Nanobody substitutions against toxin YoeB

The target is toxin YoeB from Streptomyces coelicolor.

Target sequence: MRITFTSHGWEDYVHWAESDRKVTKRINRLIADIARDPFKGVGKPEPLKGDLSGYWSRRIDDTHRLVYKPTDDQLVIVQARYHY

Starting nanobody, numbered sequentially rather than by an antibody scheme: EVQLVESGGGLVQPGGSLRLSCAASGFTVSNAVVGWFRQAPGQEREFVALIMPNDGDTDYSDSARGRFTISRDNAKNTVYLQMNSLKPEDTGVYFCAAMIQSPSNPGTLYLYWGQGTQVTVSS

Predicted starting complex, target first:
């Protein structure tokens, strides 16, 4: 399965990889669970609305969200830091 | 070609131990996030453990913590799951998974799964 980060999503991912191993491990666990089932699982998956229709979120922690878009051929990650 | 081949599953009594192996080819395990997942009959596949690239930092599910240990042998390009104090609820198919960064595109990862190895904990 192909997992593609946008420029913003990749900046967020690298930020955690360089600064907080615990958050990085949580994000990696979430990504693997999204790949299993994009719509159910760990981190309280929620569909987003409005300009973010087609995107979903999962909770990294109280402050941070993983925002992603499942497509037919890949998983796109657009954000892994802060709230949307 | 990336491949993950699990082995070491079997039938064991409650309280017993097993060591699972995930032999990798087509990439170097110390450069990837590698993990174990399991699936019981009629249930969703669930996270068990992961090991991070390079320094090998680890994470575990609540059910695995204190009983299971993930480890890596770089010389054999193999990741292990040592499972101790096994319970009937640990029964299921255990899958190895790897998240591998594209060498040509840093913002692209590929997730690969092995075929699984059966673990049965029964008296």
């Amino acid at each position: 399965m192909r997992i593609t980060f946008t420029s913003h999503g990749w900046e967020d991912y690298v930020h955690w990889a360089e600064s907080d191993r615990k958050v990085t491990k949580r994000i990696n666990r979430l990504i693997a669970d999204i790949a299993r089932d994009p719509f159910k699982g760990v981190g309280k998956p929620e569909p987003l609305k409005g300009d973010l229709s087609g995107y979903w979120s999962r909770r990294i922690d109280d402050t941070h969200r993983l925002v992603y878009k499942p497509t037919d051929d890949q998983l796109v990650i657009v954000q892994a830091r802060y709230h949307y | 070609e990336v491949q993950l081949v699990e082995s070491g599953g079997g039938l064991v009594q409650p309280g017993g131990s097993l060591r699972l192996s995930c032999a990798a080819s087509g990439f170097t395990v110390s450069n990837a996030v590698v993990g174990w997942f399991r699936q019981a009959p009629g249930q969703e596949r669930e996270f068990v453990a992961l090991i991070m690239p390079n320094d090998g930092d680890t994470d575990y599910s609540d059910s695995a913590r204190g009983r299971f240990t993930i480890s890596r042998d770089n010389a054999k390009n193999t990741v292990y799951l040592q499972m101790n104090s096994l319970k009937p609820e640990d029964t299921g198919v255990y899958f190895c998974a790897a998240m591998i960064q594209s060498p040509s595109n840093p913002g692209t990862l590929y997730l690969y799964w092995g075929q699984g190895t059966q673990v049965t904990v029964s008296s």

All structures and binding outcomes here are computed, not measured.

1. The binder takes serine in place of Asp57, a CDR2 residue that rests against target Lys25 and forms a salt bridge with it. Probably, this leaves the binder holding the target less tightly than its parent, the starting design. Ser57 only grazes target Arg21 and Lys25, so the missing charge pair is the likely cost. The parent stays.

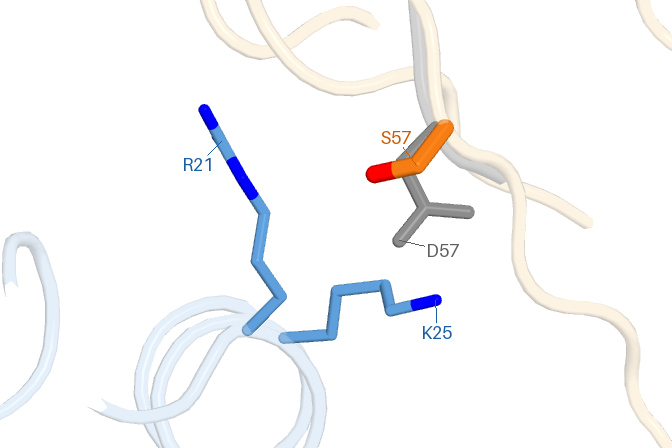
Serine (orange) in place of Asp57 (gray), with target Arg21 and Lys25 in blue. Throughout, dashed lines are the polar contacts of just the one model drawn; the text follows the consensus of the predictions, so the two can differ.

2. Arginine goes in place of Asp59, another CDR2 residue lying against target Lys25. According to the prediction, this variant binds far worse than the parent, and it is dropped. No reliable pose emerges, so its contacts cannot be read. A long cation may be repelled by this basic stretch of the target's helix.

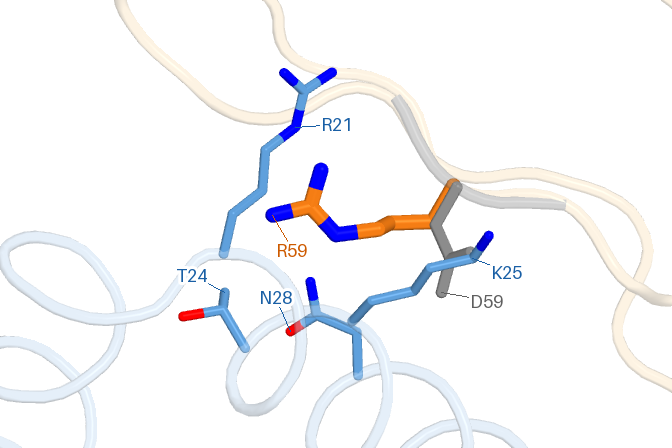
Arginine in place of Asp59, with the old binder overlaid on the new pose, near target Arg21, Thr24, Lys25 and Asn28.

3. CDR3 takes tyrosine in place of Gly107, valine in place of Thr108 and phenylalanine in place of Leu109. Gly107 and Leu109 pair backbones with target Phe5 and Ile3 respectively, Leu109 also leans on both, and Thr108 touches target Arg2. Predicted binding is about at parity with the parent, which stays. The backbone bonds survive, both rings reach target Trp10, and Val108 adds target Thr4. Lost packing at binder Asp57 and Met99 may offset these gains.

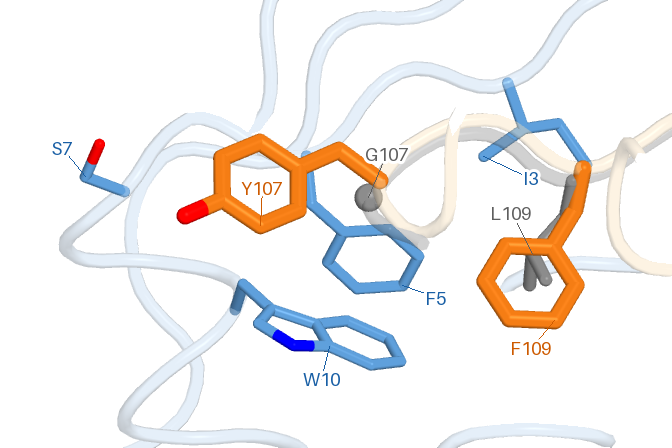
Phenylalanine in place of Leu109 and tyrosine in place of Gly107, with target Ile3, Phe5 and Trp10.

4. Phenylalanine goes in place of CDR3 Leu111, whose only steady contact is a backbone hydrogen bond with target Met1. Set against the parent, the variant is predicted to be a far stronger binder, and it becomes the parent. Phe111 keeps that bond and settles onto target Ala32 and Ala35, while binder Glu44 gains a salt bridge with target Lys40. The small alanines plausibly leave a flat, nonpolar patch on the helix that a ring covers better than leucine.

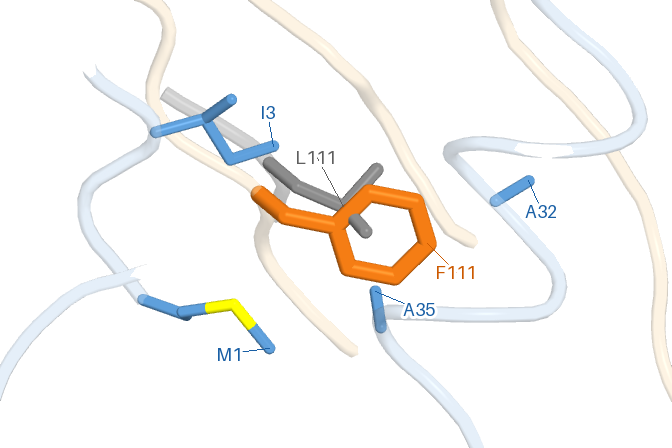
Phenylalanine in place of Leu111, with target Met1, Ile3, Ala32 and Ala35.

5. CDR2 takes tyrosine in place of Leu50, aspartate in place of Met52 and tyrosine in place of Asp57. Leu50 touches target Arg29, Met52 spans target Thr24, Lys25 and Asn28, and Asp57 pairs with that lysine. The modelled binder probably holds the target far less tightly, and it is discarded. All three new residues meet target Lys25, with Asp52 supplying a salt bridge, but binder Thr58 loses its hydrogen bond there and binder Val33 leaves target Asn28. Crowding is possible, though no single substitution can be blamed.

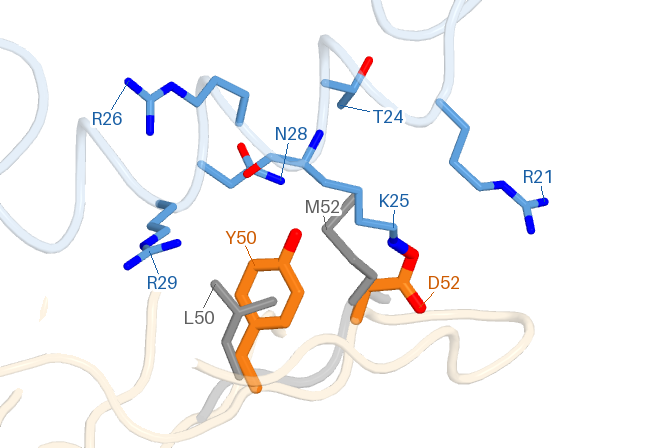
Aspartate in place of Met52 and tyrosine in place of Leu50, with target Thr24, Lys25, Asn28 and Arg29.

6. This step puts valine in place of both Ile100 and Thr108, and leucine in place of Phe111. Within CDR3, Ile100 has no steady target contact, Thr108 touches target Arg2, and Phe111 covers target Ala32 and Ala35. The prediction has this variant binding far worse than the parent, which stays. Val100 makes no lasting contact, Val108 adds target Thr4, and Leu111 loses both alanines. Given step 4, removing the ring is the likeliest cause.

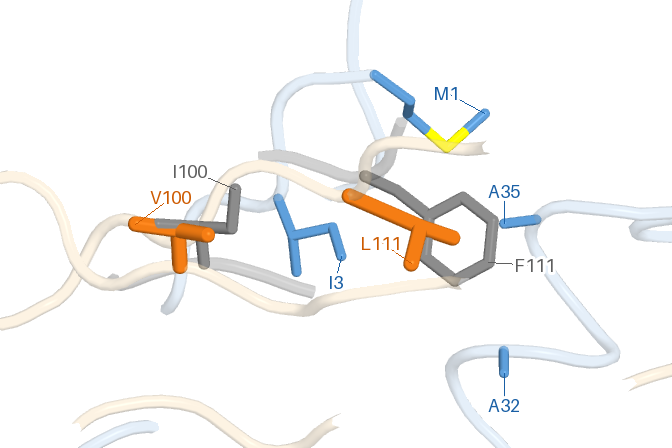
Leucine in place of Phe111 and valine in place of Ile100, with target Met1, Ala32 and Ala35.

7. Phenylalanine goes in place of Gly107, which meets target Phe5 through its backbone alone. The computed result is a large loss of binding, so glycine stays. The ring lies against target Phe5 and Trp10 with the backbone bond intact, but binder Val33 and Phe37 lose packing and binder Glu44 loses its bridge to target Lys40. Fitting the ring may shift the binder, although tyrosine was tolerated in the different setting of step 3.

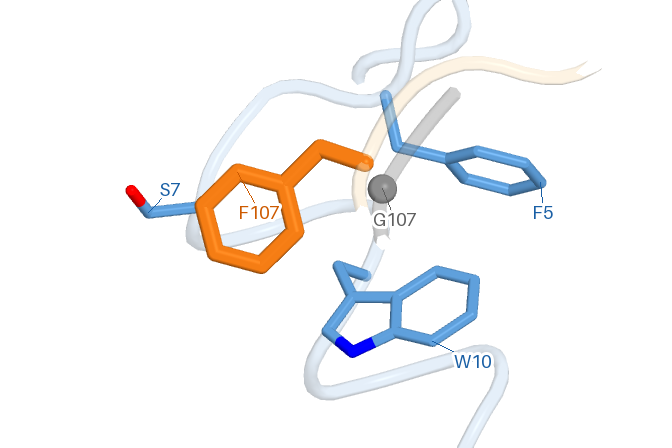
Phenylalanine in place of Gly107, with target Phe5, Ser7 and Trp10.

8. Asparagine goes in place of Gly107, the backbone partner of target Phe5. Beside the parent, this variant is predicted to be a roughly equivalent binder, and it is not kept. Asn107 retains the pairing and touches target Trp10. Elsewhere the binder gains a hydrogen bond to target Arg21 but loses polar links to target Arg36 and Lys40, changes that may cancel.

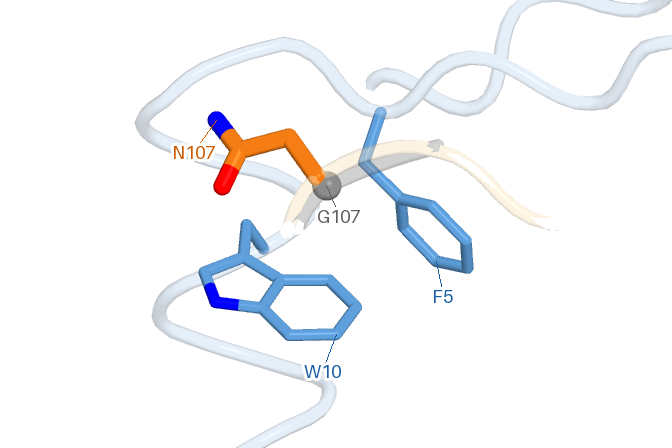
Asparagine in place of Gly107, with target Phe5 and Trp10.

9. Leucine goes in place of CDR3 Met99, which nestles among target Ile3, Asn28 and Ile31. Probably, the binder holds the target about as tightly, and methionine stays. Leu99 keeps only Ile31 of those three, while the backbone of binder Pro53 gains a hydrogen bond to target Arg21. A nonpolar side chain of similar size seems sufficient.

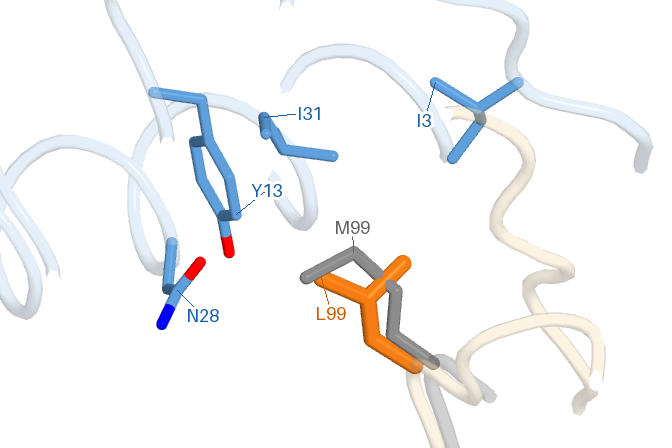
Leucine in place of Met99, with target Ile3, Tyr13, Asn28 and Ile31.

10. Aspartate goes in place of Gly107, still bonded by its backbone to target Phe5. According to the prediction, the variant binds worse than the parent, which stays. Asp107 keeps the bond and touches target Trp10, just as asparagine did. Since the two are similar in shape, the penalty may come from putting a charge against an aromatic surface. Binder Arg65 also comes near the like charge of target Arg29.

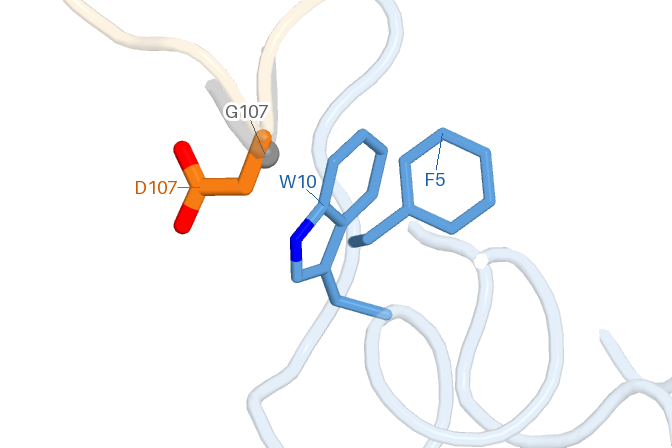
Aspartate in place of Gly107, with target Phe5 and Trp10.

11. Glutamine goes in place of CDR2 Met52, which lies across target Thr24, Lys25 and Asn28. The computed result is a gain in binding, and this variant becomes the parent. Gln52 still rests on target Lys25 and now hydrogen-bonds to its backbone and to target Asn28. Binder Asp55 adds a salt bridge to the same lysine, though a few contacts elsewhere lapse. An amide likely suits this polar part of the helix, offering methionine's reach with better hydrogen bonding.

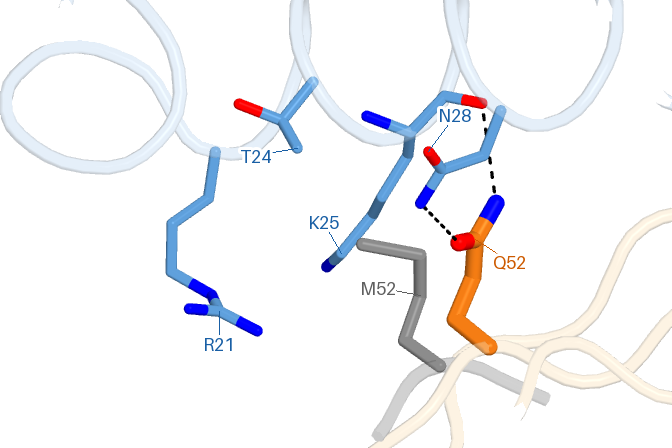
Glutamine in place of Met52, with target Arg21, Thr24, Lys25 and Asn28.

12. The binder takes threonine in place of Asn31, alanine in place of Gly107 and valine in place of Thr108. Asn31, in CDR1, has no steady target contact, Gly107 pairs with target Phe5, and Thr108 touches target Arg2. Against the parent, this is a slightly stronger predicted binder, and all three substitutions carry forward. Thr31 remains unengaged, Ala107 adds target Trp10, and Val108 stays on target Arg2, which gains a hydrogen bond from binder Tyr110. The new contacts may help, but no substitution is isolated.

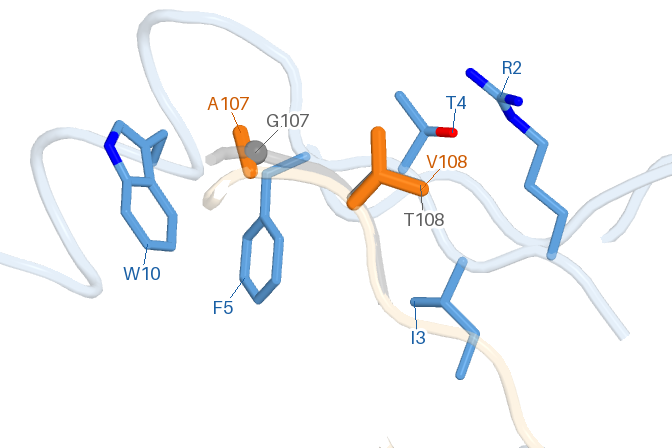
Alanine in place of Gly107 and valine in place of Thr108, with target Arg2, Thr4, Phe5 and Trp10.

13. Tyrosine goes in place of CDR1 Val33, which touches target Asn28, and methionine in place of both Val108 and Tyr110, which contact target Arg2. The binder is expected to hold the target far less tightly, so the parent stays. Tyr33 spreads over target Asn28, Arg29 and Ala32, while binder Leu50 and Asp59 lose their contacts with that arginine. Both methionines touch target Arg2 without a hydrogen bond. The bulky tyrosine may displace its neighbours, though its effect is not separated from the others.

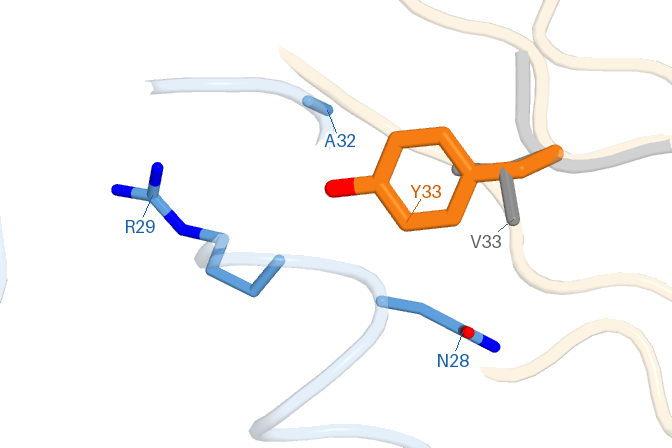
Tyrosine in place of Val33, with target Asn28, Arg29 and Ala32.

14. Leucine goes in place of CDR3 Tyr110, which leans on target Arg2 and hydrogen-bonds to it. By the prediction, the variant binds much like the parent, and tyrosine stays. Leu110 merely brushes target Met1 and Arg2, suggesting that the tyrosine's contacts contribute little.

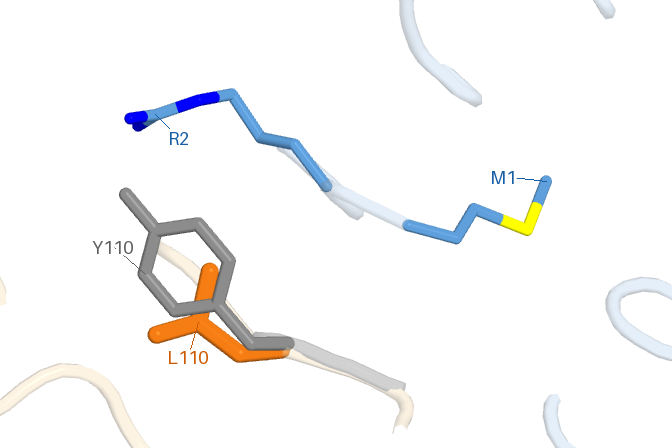
Leucine in place of Tyr110, with target Met1 and Arg2.

15. Tyrosine goes in place of Phe111, which pairs with target Met1 and covers target Ala32 and Ala35. Computed binding shows a loss relative to the parent, which stays. Tyr111 keeps all those contacts, so they do not explain the result. Binder Tyr110 loses its hydrogen bond, but step 14 suggests that is minor. The added hydroxyl may be poorly accommodated at this nonpolar patch.

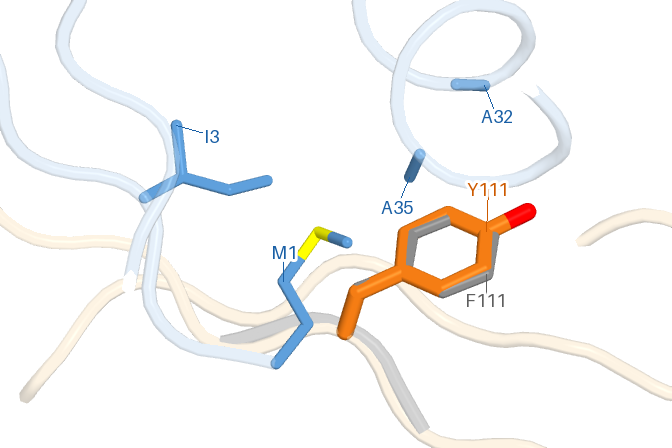
Tyrosine in place of Phe111, with target Met1, Ile3, Ala32 and Ala35.

16. Glutamate goes in place of Val108, which rests on target Arg2. Compared with the parent, the variant is modelled as an about equal binder, and valine stays. Glu108 forms a salt bridge with the arginine as binder Tyr110 loses its hydrogen bond to it. The charge pair may only repay the lost contacts and the cost of shedding water.

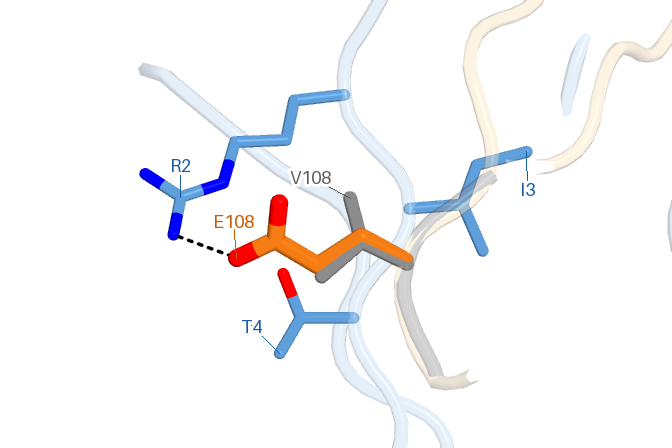
Glutamate in place of Val108, with target Arg2, Ile3 and Thr4.

17. The binder takes asparagine in place of Leu50, phenylalanine in place of Leu109 and valine in place of Phe111. Leu50 touches target Arg29, Leu109 lies on target Ile3 and Phe5, and Phe111 covers target Ala32 and Ala35. Probably, this leaves the binder holding the target far less tightly, and the parent stays. Asn50 scarcely reaches the arginine, Phe109 adds target Trp10, and Val111 touches target Ile3 and Ala35 but misses Ala32. Losing the ring at 111 fits the earlier steps, though the other substitutions may contribute.

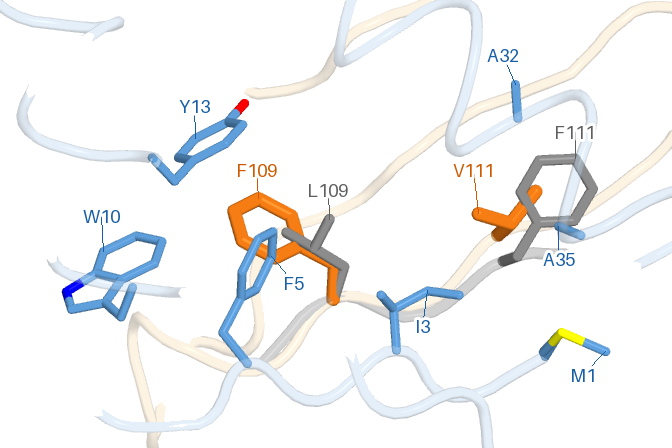
Phenylalanine in place of Leu109 and valine in place of Phe111, with target Ile3, Phe5, Trp10, Ala32 and Ala35.

18. The binder takes serine in place of Asp57, phenylalanine in place of Met99 and glycine in place of Ala107. Asp57 bridges to target Lys25, Met99 touches target Ile3, Asn28 and Ile31, and Ala107 meets target Phe5 and Trp10. According to the prediction, this variant binds far worse than the parent, and it is dropped. Target Lys25 loses its salt bridges from binder positions 55 and 57, Phe99 trades target Ile3 for Ala32, and Gly107 gives up the tryptophan. Serine was already costly in step 1, but its share here is unknown.

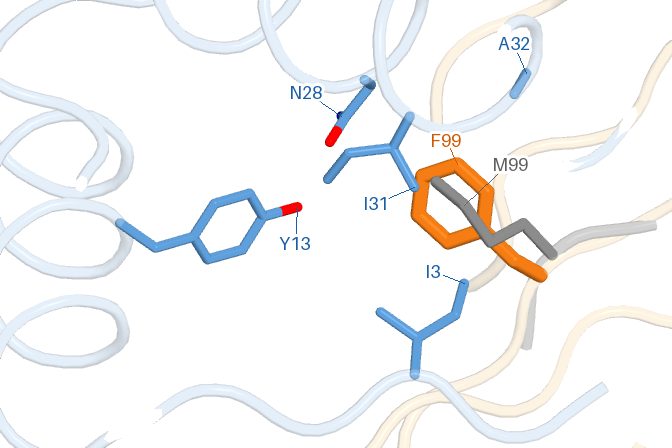
Phenylalanine in place of Met99, with target Ile3, Asn28, Ile31 and Ala32.

The best design comes from step 12 and differs from the start by Thr31, Gln52, Ala107, Val108 and Phe111. It is predicted to bind far better than the starting nanobody, with a confidently modelled interface.

Final sequence: EVQLVESGGGLVQPGGSLRLSCAASGFTVSTAVVGWFRQAPGQEREFVALIQPNDGDTDYSDSARGRFTISRDNAKNTVYLQMNSLKPEDTGVYFCAAMIQSPSNPAVLYFYWGQGTQVTVSS

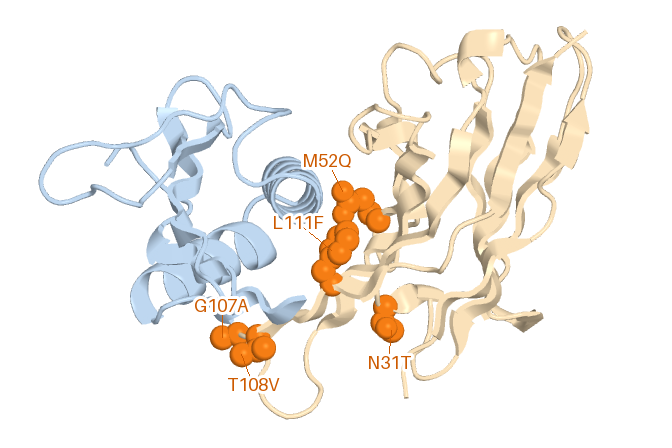
The final complex, with the target pale blue, the binder pale orange and the side chains that differ from the start as orange spheres.

The predictions favor a CDR3 whose backbone at positions 107, 109 and 111 pairs with target Phe5, Ile3 and Met1. The clearest side-chain preference is phenylalanine at binder position 111, covering target Ala32 and Ala35, where leucine and tyrosine both fare worse. Along the polar, basic part of the target's helix, they favor glutamine at binder position 52 for its hydrogen bonds, with aspartates at 55, 57 and 59 facing target Arg21, Lys25 and Arg29.

Elsewhere on the binder, the predictions accept methionine or leucine at 99, glycine, alanine or asparagine at 107, valine or glutamate at 108, and tyrosine or leucine at 110. They disfavor removing the charge at 57, reversing it at 59, and placing phenylalanine or aspartate at 107. Aromatic residues at 33, 50, 57 and 99 appear only in combinations with large predicted losses, so they warrant caution even where they add contacts.